Engineering a nanobody against a Mucilaginibacter T9SS sorting domain protein

The target is a T9SS type A sorting domain-containing protein from a Mucilaginibacter species.

Target sequence: EREALPPYQLLTFTGQKITSGVQLNWVASNAGTYTGFVLEKEGADNTFSPIYTTQSNNSSKYGFVDNNPVIGNNIYRLAQNDINGNITYSSLITIGYNNVSSNGYFSVYPNPSKSIINVLVNSTTANNANYTADIYNASGVLMDHRLLSTYTWTEDVSSYKEGVYIIALKNTNGDGLEMEKFIKIK

Starting nanobody, numbered sequentially like the target: QVQLVESGGGLVQAGGSLRLSCAASGFTIGNYATHWYRQAPGKEREWVAAISGGDGRTHYADSVKGRFTISRDNAKNTVYLQMNSLKPEDTAVYYCNVDVVTASLGLTSYWGQGTQVTVSS

Backbone model:
């Protein structure tokens, strides 16, 4: 019995961080055998919602820029519609994003912490503005909002309950740069 | 579908007051932090105020302390910015922004489309 070539294949589905967001690209073989694609993104409720829909155009190559990425992990999948009306999903891809020239890389120490944390921002560009930091607990409560005018700052966390906390570093305009987690102990 | 819609902007004389609203749909706004930002013509967008999810702690930029009050009505799923003693330098498009902590302890940010506030001298 002859091995049949698979007539409908998503050859690649990739993403990469760019300055304006996350660039998504995919390539599919046999362009005439499917009707289109829906690019979906995982939201805050851990469900996928469409962010881009396109029809098959006899081209093998497709692209879209997600201009609204989140700080941290951005999770995508592709729904492929075939000519028979079936839907096939790609594997998930995860694209780490920080804003603006990757200058938002930062460190939190000590981690775990008992009474204070220190935040060190690794770099800025010559035109880089001040930064802000938001600290959230695991339930989403905003513990603090800080304007950073230097590469370092210190937060007194002695009154924080034990648990995991999230620090989001942002431009002063609110665009996210990067996030980190720290653990508060006794 | 998550949505944030600002309203309440307009033209007002210096010394006047306005109340901005940020109405949320698709999630419970009171569980998360809500920020107000503003962008004046020719300037970078800047942070104005925030209200915490849960306990409702508030935070303000120095330029608006004592004049602006952020509050939340959980029954209406809406955050407000009461702006008193308005000055021409408060003229800007005001944006609502919500940071949502996901179940995986990631952070997702949502933005509204903005509402124009114009303060005439």

All structures and changes in binding described here are predicted by computer; none is measured in an experiment.

1. The nanobody swaps S52->V/L107->T make the modelled interaction much weaker than in the starting design, which remains the incumbent. In CDR2, S52 rests against target L142 and hydrogen-bonds to its backbone, while L107 in CDR3 lies against target Y136. Valine has no hydroxyl for that bond, and threonine offers the aromatic ring less nonpolar surface. Either loss could matter, but the variant has no reliable pose to inspect.

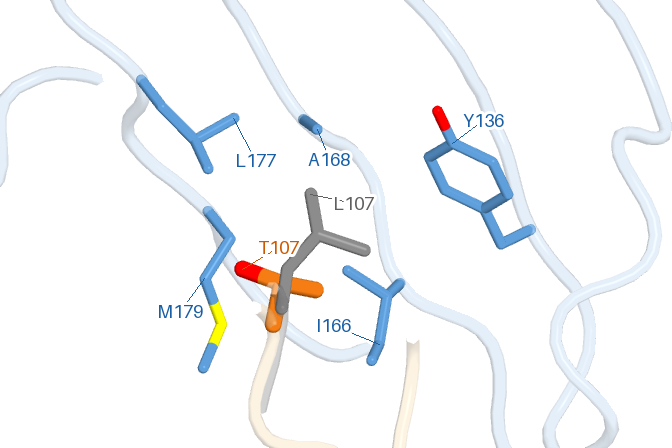
The nanobody swap L107->T near target Y136, I166, A168, L177 and M179, with the old side chain gray, the new one orange and target residues blue. These views use one predicted model apiece and draw its polar contacts as dashes; only those that persist from model to model count as bonds in the text.

2. With S52->V/L105->Y, the modelled interaction is again far weaker. Besides removing the serine hydroxyl, this trial replaces a CDR3 leucine that nestles against target A138 and V164. A rigid, polar-tipped ring may fit that nonpolar patch poorly, although the variant's placement is too uncertain to tell.

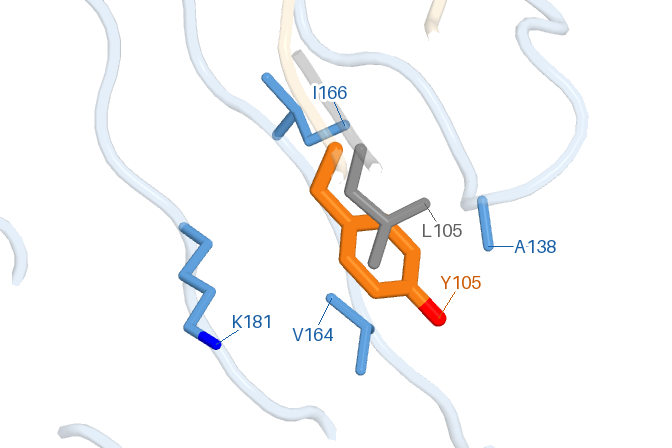
L105->Y beside target A138, V164, I166 and K181.

3. The CDR3 pair V101->R/Y110->I greatly weakens the modelled interaction. Nanobody V101 sits against target Y136, G140 and I166, whereas Y110 has no consistent partner. No dependable pose emerges, but putting a long, charged side chain into a largely hydrophobic contact seems the likelier problem.

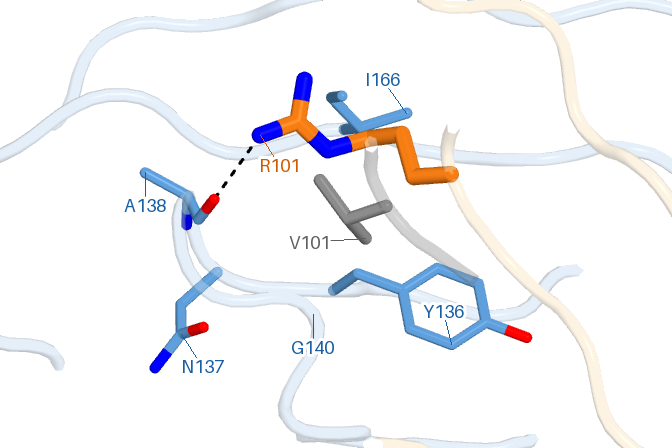
V101->R among target Y136, N137, A138, G140 and I166.

4. Making S52->A/D55->S in CDR2 gives a weaker modelled interaction. Alanine still touches target L142 but cannot form the serine's hydrogen bond to its backbone. Nanobody D55 only grazes target V141, and its replacement finds no regular contact. The missing bond at position 52 is a plausible cost, which a new backbone bond between nanobody W47 and target T172 does not offset.

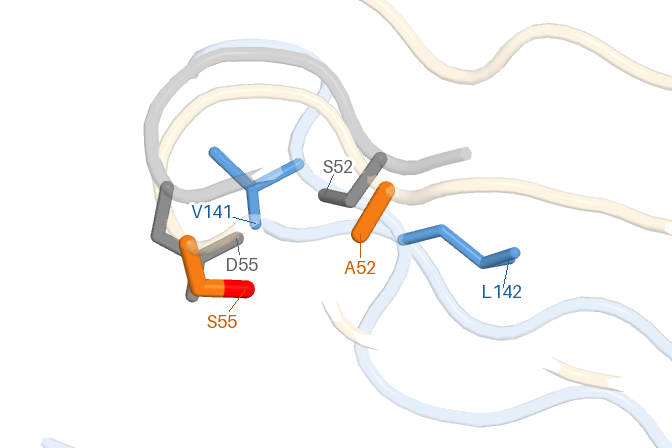
S52->A/D55->S alongside target V141 and L142.

5. After H35->S/S52->W, the modelled interaction weakens sharply. H35 in CDR1 hydrogen-bonds to target Y136, a gap serine may be too short to span. Tryptophan puts a bulky ring where the small S52 approaches the backbone of target L142. The variant cannot be placed with confidence, so both explanations remain inferences.

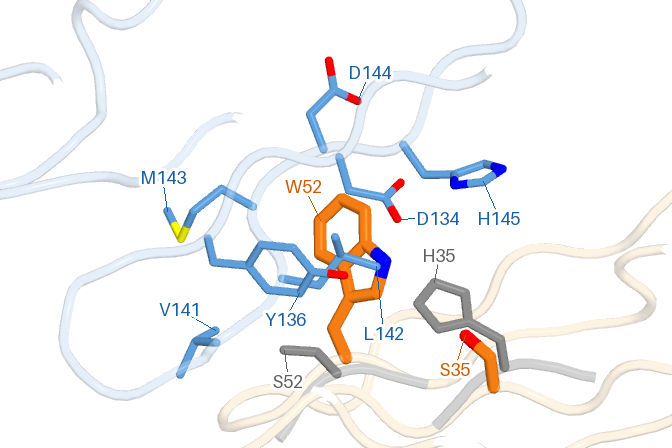
H35->S/S52->W with target D134, Y136 and V141 through H145.

6. D99->P/G106->R, both in CDR3, leaves the modelled interaction much weaker. Nanobody D99 forms a salt bridge with target K170 and a hydrogen bond with Y136. Proline's side chain can supply neither, and it also constrains the backbone. Arginine adds bulk where G106 merely brushes target M179. Without a trustworthy pose, the lost carboxylate is only a suspect.

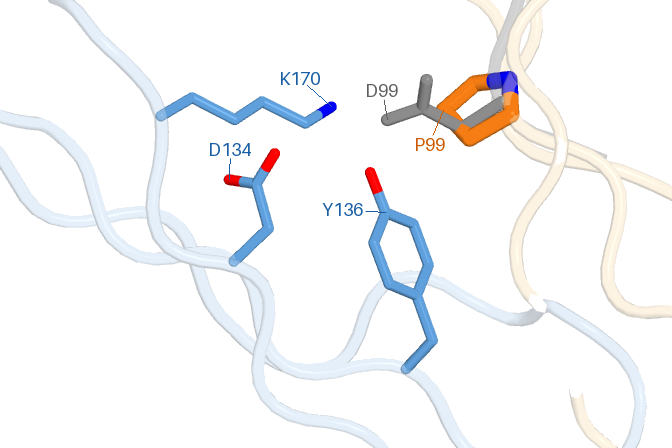
D99->P opposite target D134, Y136 and K170.

7. Combining A33->Y/N97->E produces a far weaker modelled interaction. A33 in CDR1 fits against target L142, where tyrosine may lack room. N97 in CDR3 has no stable contact, and glutamate adds negative charge to a loop that already approaches target D134. Crowding and repulsion are both possible, but no well-defined complex is predicted.

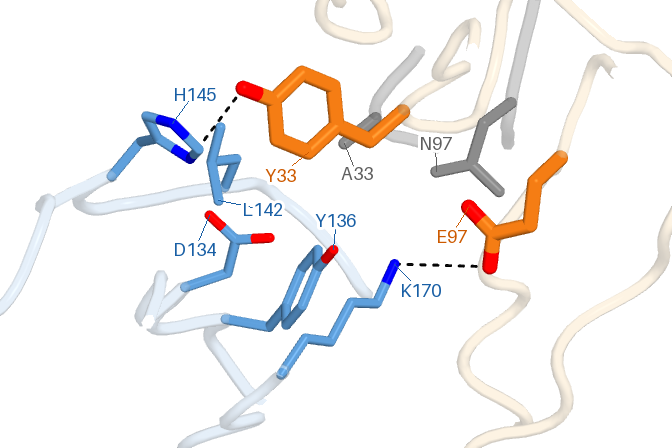
A33->Y/N97->E near target D134, Y136, L142, H145 and K170.

8. With G106->T/T108->F in CDR3, the modelled interaction gets stronger, and this variant becomes the incumbent. Both old residues contribute little contact. Now T106 meets target V70 and hydrogen-bonds to the backbone of N73, while F108 covers target G43, A44 and V70. A broad ring plausibly suits a surface of such small side chains. Nanobody L105 also shifts from target A138 toward I166 and M179. Either swap, or both, could account for the gain.

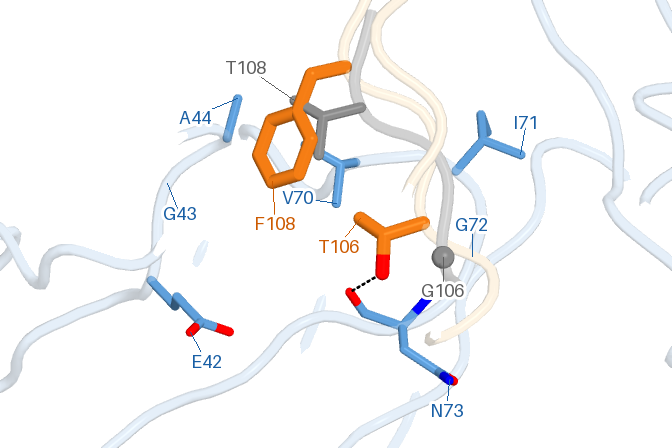
G106->T/T108->F with target E42 through A44 and V70 through N73.

9. Introducing L107->H/F108->Y makes the modelled interaction much weaker than the new incumbent's. There, nanobody L107 touches target I71 and M179 and shares a backbone hydrogen bond with I71. Histidine lies against target L177 and M179 and lacks that bond. Tyrosine keeps target A44 and V70 but loses G43, and nanobody T106 leaves V70. The pattern suggests that CDR3 has slipped from its seat.

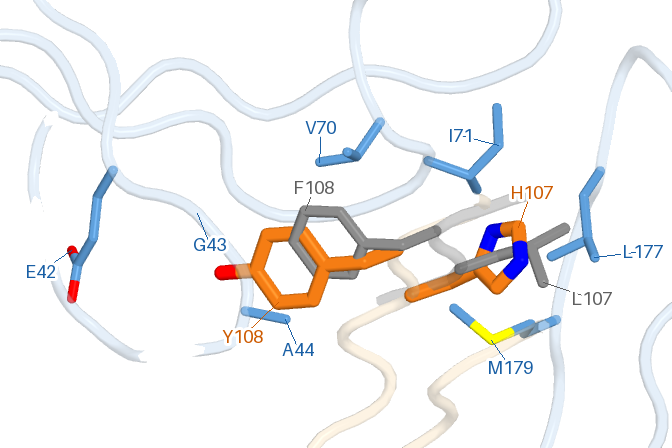
L107->H/F108->Y beside target G43, A44, V70, I71, L177 and M179.

10. The swaps H35->I/Y110->I weaken the modelled interaction severely. In the incumbent, nanobody H35 only skims the target surface around Y136 and K170, and Y110 hardly reaches target A44. These faint contacts do not explain so large a loss, and the variant yields no reliable pose.

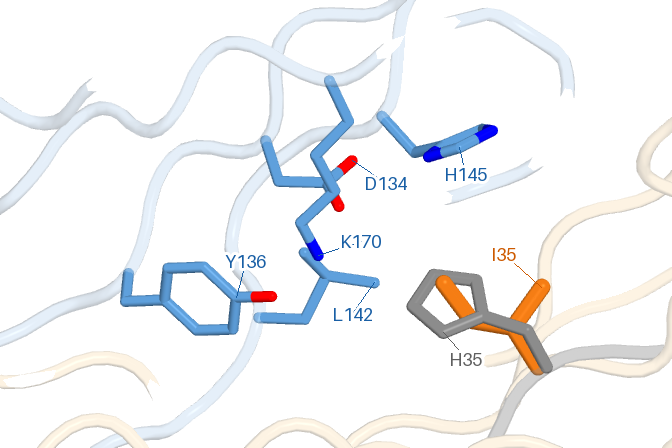
H35->I facing target D134, Y136, L142, H145 and K170.

11. G26->I/T102->R strengthens the modelled interaction, and both swaps are carried forward. In CDR3, T102 scarcely contacts target I166. Arginine instead reaches another patch, hydrogen-bonding to target N46 and the backbone of G43 and A44 while leaning on A44. Its length and hydrogen-bond donors appear well matched to this turn. I26 in CDR1 only grazes target D45, so the contacts point toward arginine, though the trial does not isolate it.

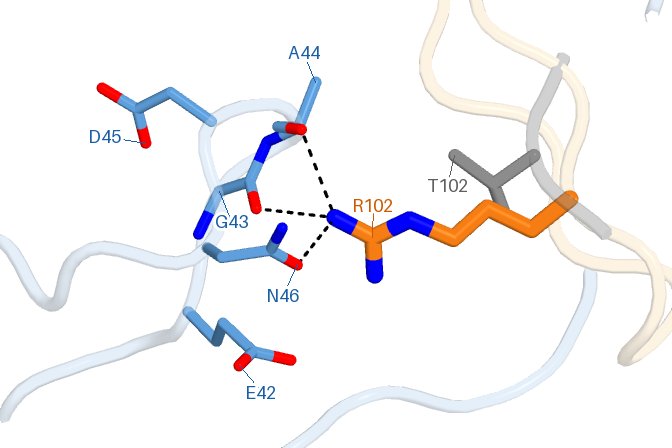
T102->R next to target E42 through N46.

12. Under G53->R/L107->S, the modelled interaction becomes far weaker. The CDR2 glycine hardly touches target V141, whereas arginine contacts G140 and V141 and bonds to the backbone of S139. Serine at 107, like histidine earlier, lies toward target L177 and lacks the backbone bond to I71. Nanobody D99 and R102 also lose their bonds to target Y136 and A44, respectively. The new contacts apparently cannot compensate for a displaced CDR3.

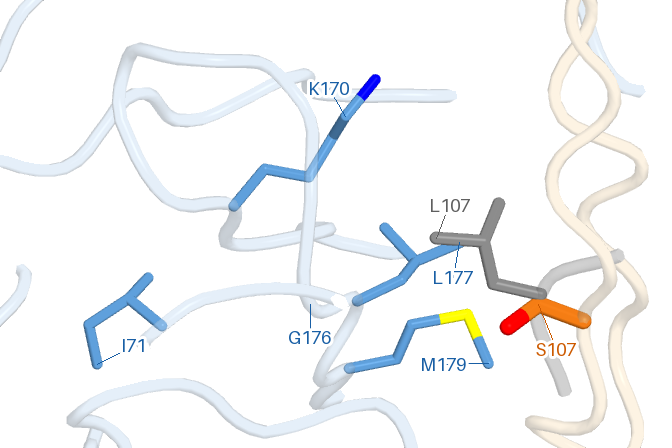
L107->S near target I71, K170, G176, L177 and M179.

13. The result of T106->M/L107->F is a weaker modelled interaction. Phenylalanine preserves the backbone bond to target I71 and spreads over I71, A168, K170 and M179. Methionine reaches target E42, N73 and I75, but gives up threonine's contacts with V70 and G72 and its bond to the N73 backbone. Losing that hydroxyl may outweigh the extra packing, although the larger ring could also carry a cost.

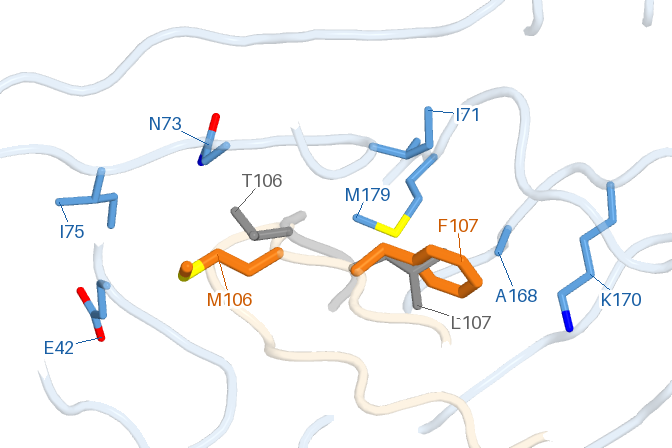
T106->M/L107->F among target E42, I71, N73, I75, A168, K170 and M179.

14. I26->G/F108->T restores two starting residues and makes the modelled interaction much weaker. Glycine gives up only a glancing contact with target D45. Threonine retains target V70 but no longer covers G43 and A44, and nanobody R102 loses its bonds to target A44 and N46. This suggests that the phenyl ring also helps hold the arginine against the turn.

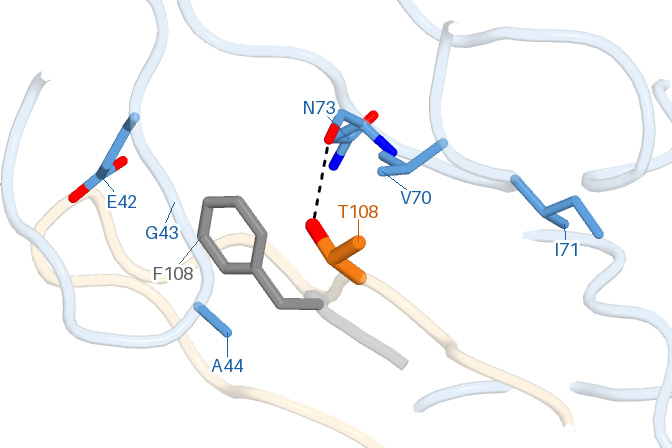
F108->T with target E42, G43, A44, V70, I71 and N73.

15. With S104->T/L105->K in CDR3, the modelled interaction gets weaker. Serine just brushes target N73, while threonine settles against V164 and I166. Lysine, however, abandons leucine's packing with target I166, M179, E180 and K181, making a backbone hydrogen bond with N73 instead. A charged tip is probably a poor substitute on a partly hydrophobic patch bordered by another lysine.

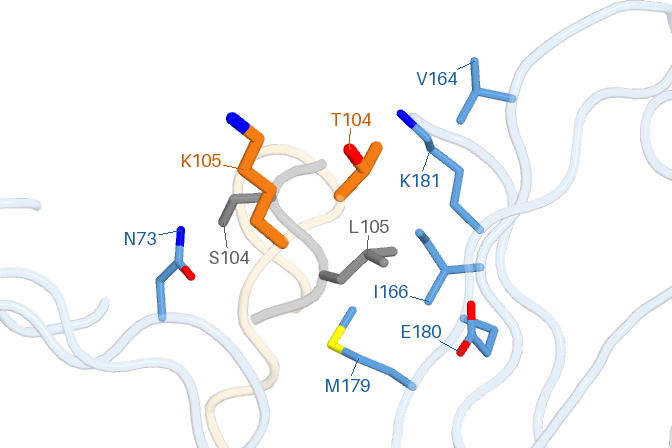
S104->T/L105->K beside target N73, V164, I166 and M179 through K181.

16. Combining Y32->P/D99->E yields a stronger modelled interaction and a new incumbent. Glutamate keeps aspartate's bond to target Y136 and salt bridge with K170, and remains near the like-charged D134. Position 32 in CDR1 has no steady partner before or after. Elsewhere, nanobody Q1 and I29 gain contacts with target D45, and I26 with A44. Proline may reshape CDR1, or the longer acid may let the nanobody shift; the contacts at the swapped positions do not decide.

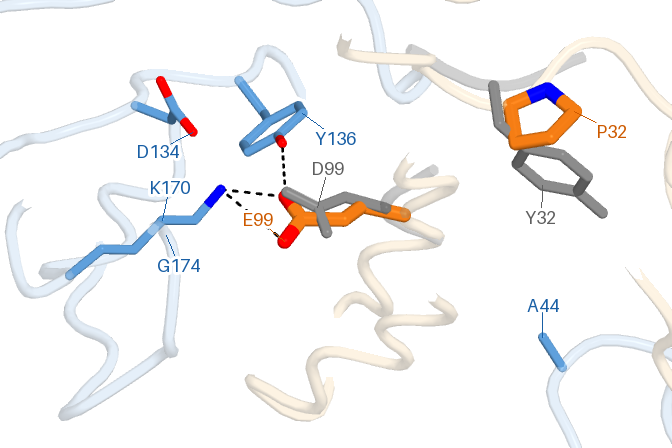
Y32->P/D99->E with target A44, D134, Y136, K170 and G174.

17. Following R102->Y/S104->M in CDR3, the modelled interaction is far weaker. Tyrosine retains the hydrogen bond to target N46 but not arginine's bond to the A44 backbone. Methionine replaces serine's faint touch on target N73 with packing against A138, V164, Y165 and I166, while nanobody L105 and T106 lose target E180 and G72, respectively. The loop may be pulled out of position, a reminder that added packing need not improve a prediction.

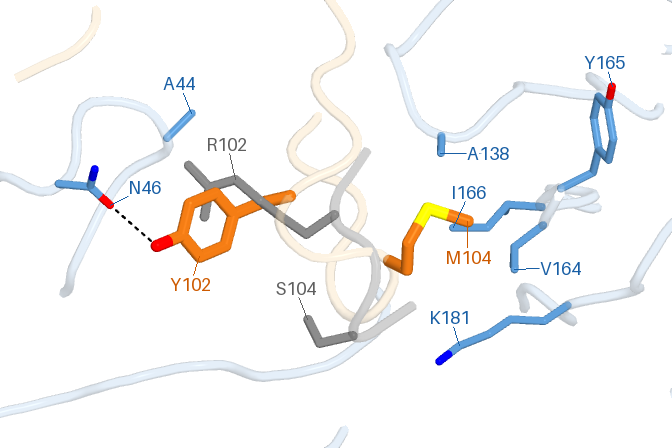
R102->Y/S104->M near target A44, N46, A138, V164 through I166 and K181.

18. The swaps I26->T/G53->L leave the modelled interaction essentially unchanged, and the incumbent stays. Threonine in CDR1 loses isoleucine's packing with target A44 and D45. Leucine in CDR2 finds no lasting contact where glycine skims target G140 and V141. Either the I26 contacts matter little, or gains elsewhere, such as nanobody I29 meeting target N46, balance their loss.

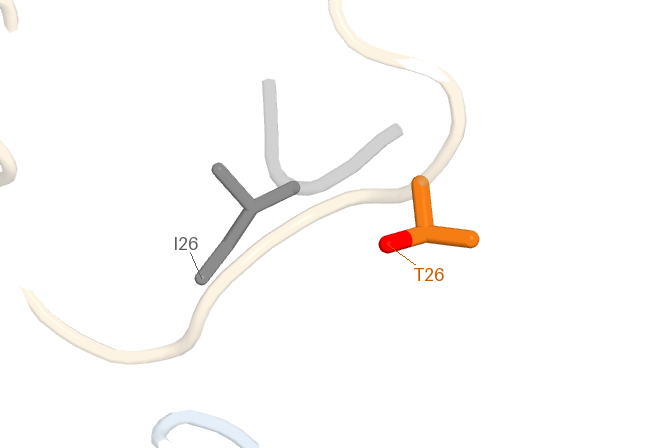
I26->T with the old nanobody laid onto the new pose and no target residue close enough to draw.

The best design is the incumbent from trial 16, carrying G26->I/Y32->P/D99->E/T102->R/G106->T/T108->F. Its modelled interaction is much stronger than the starting design's, and its interface is predicted with confidence.

Final sequence: QVQLVESGGGLVQAGGSLRLSCAASIFTIGNPATHWYRQAPGKEREWVAAISGGDGRTHYADSVKGRFTISRDNAKNTVYLQMNSLKPEDTAVYYCNVEVVRASLTLFSYWGQGTQVTVSS

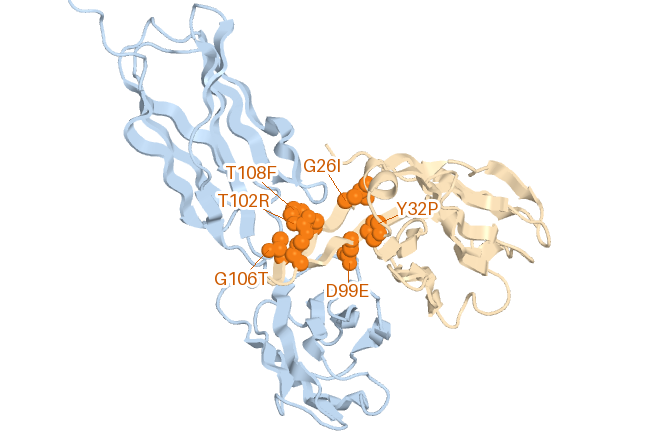
The whole final complex, with the target pale blue, the nanobody pale orange and side chains that differ from the start as orange spheres.

The predictions favor an interface carried largely by CDR3, although paired swaps make each single-position preference an inference. Nanobody position 99 suits an acid that reaches target Y136 and K170. Aliphatic side chains at 101, 105 and 107 cover the target surface around I166 and M179, with 107 keeping its backbone bond to I71. Threonine at 106 bonds to the backbone of target N73, phenylalanine at 108 covers target G43, A44 and V70, and arginine at 102 donates hydrogen bonds to target A44 and N46.

Outside CDR3, the predictions favor a small hydroxyl side chain at 52 against the backbone of target L142. Nanobody framework residues Y37, R45, W47 and W111 add contacts with target H145 and N173 through D175, though no trial varies them. Positions 26 and 53 appear more tolerant. The modelled results argue against polar or charged replacements for the aliphatic CDR3 residues, removing the acid at 99 or the hydroxyl at 52, replacing H35, shrinking F108, and adding bulk that gains new contacts at the expense of existing hydrogen bonds.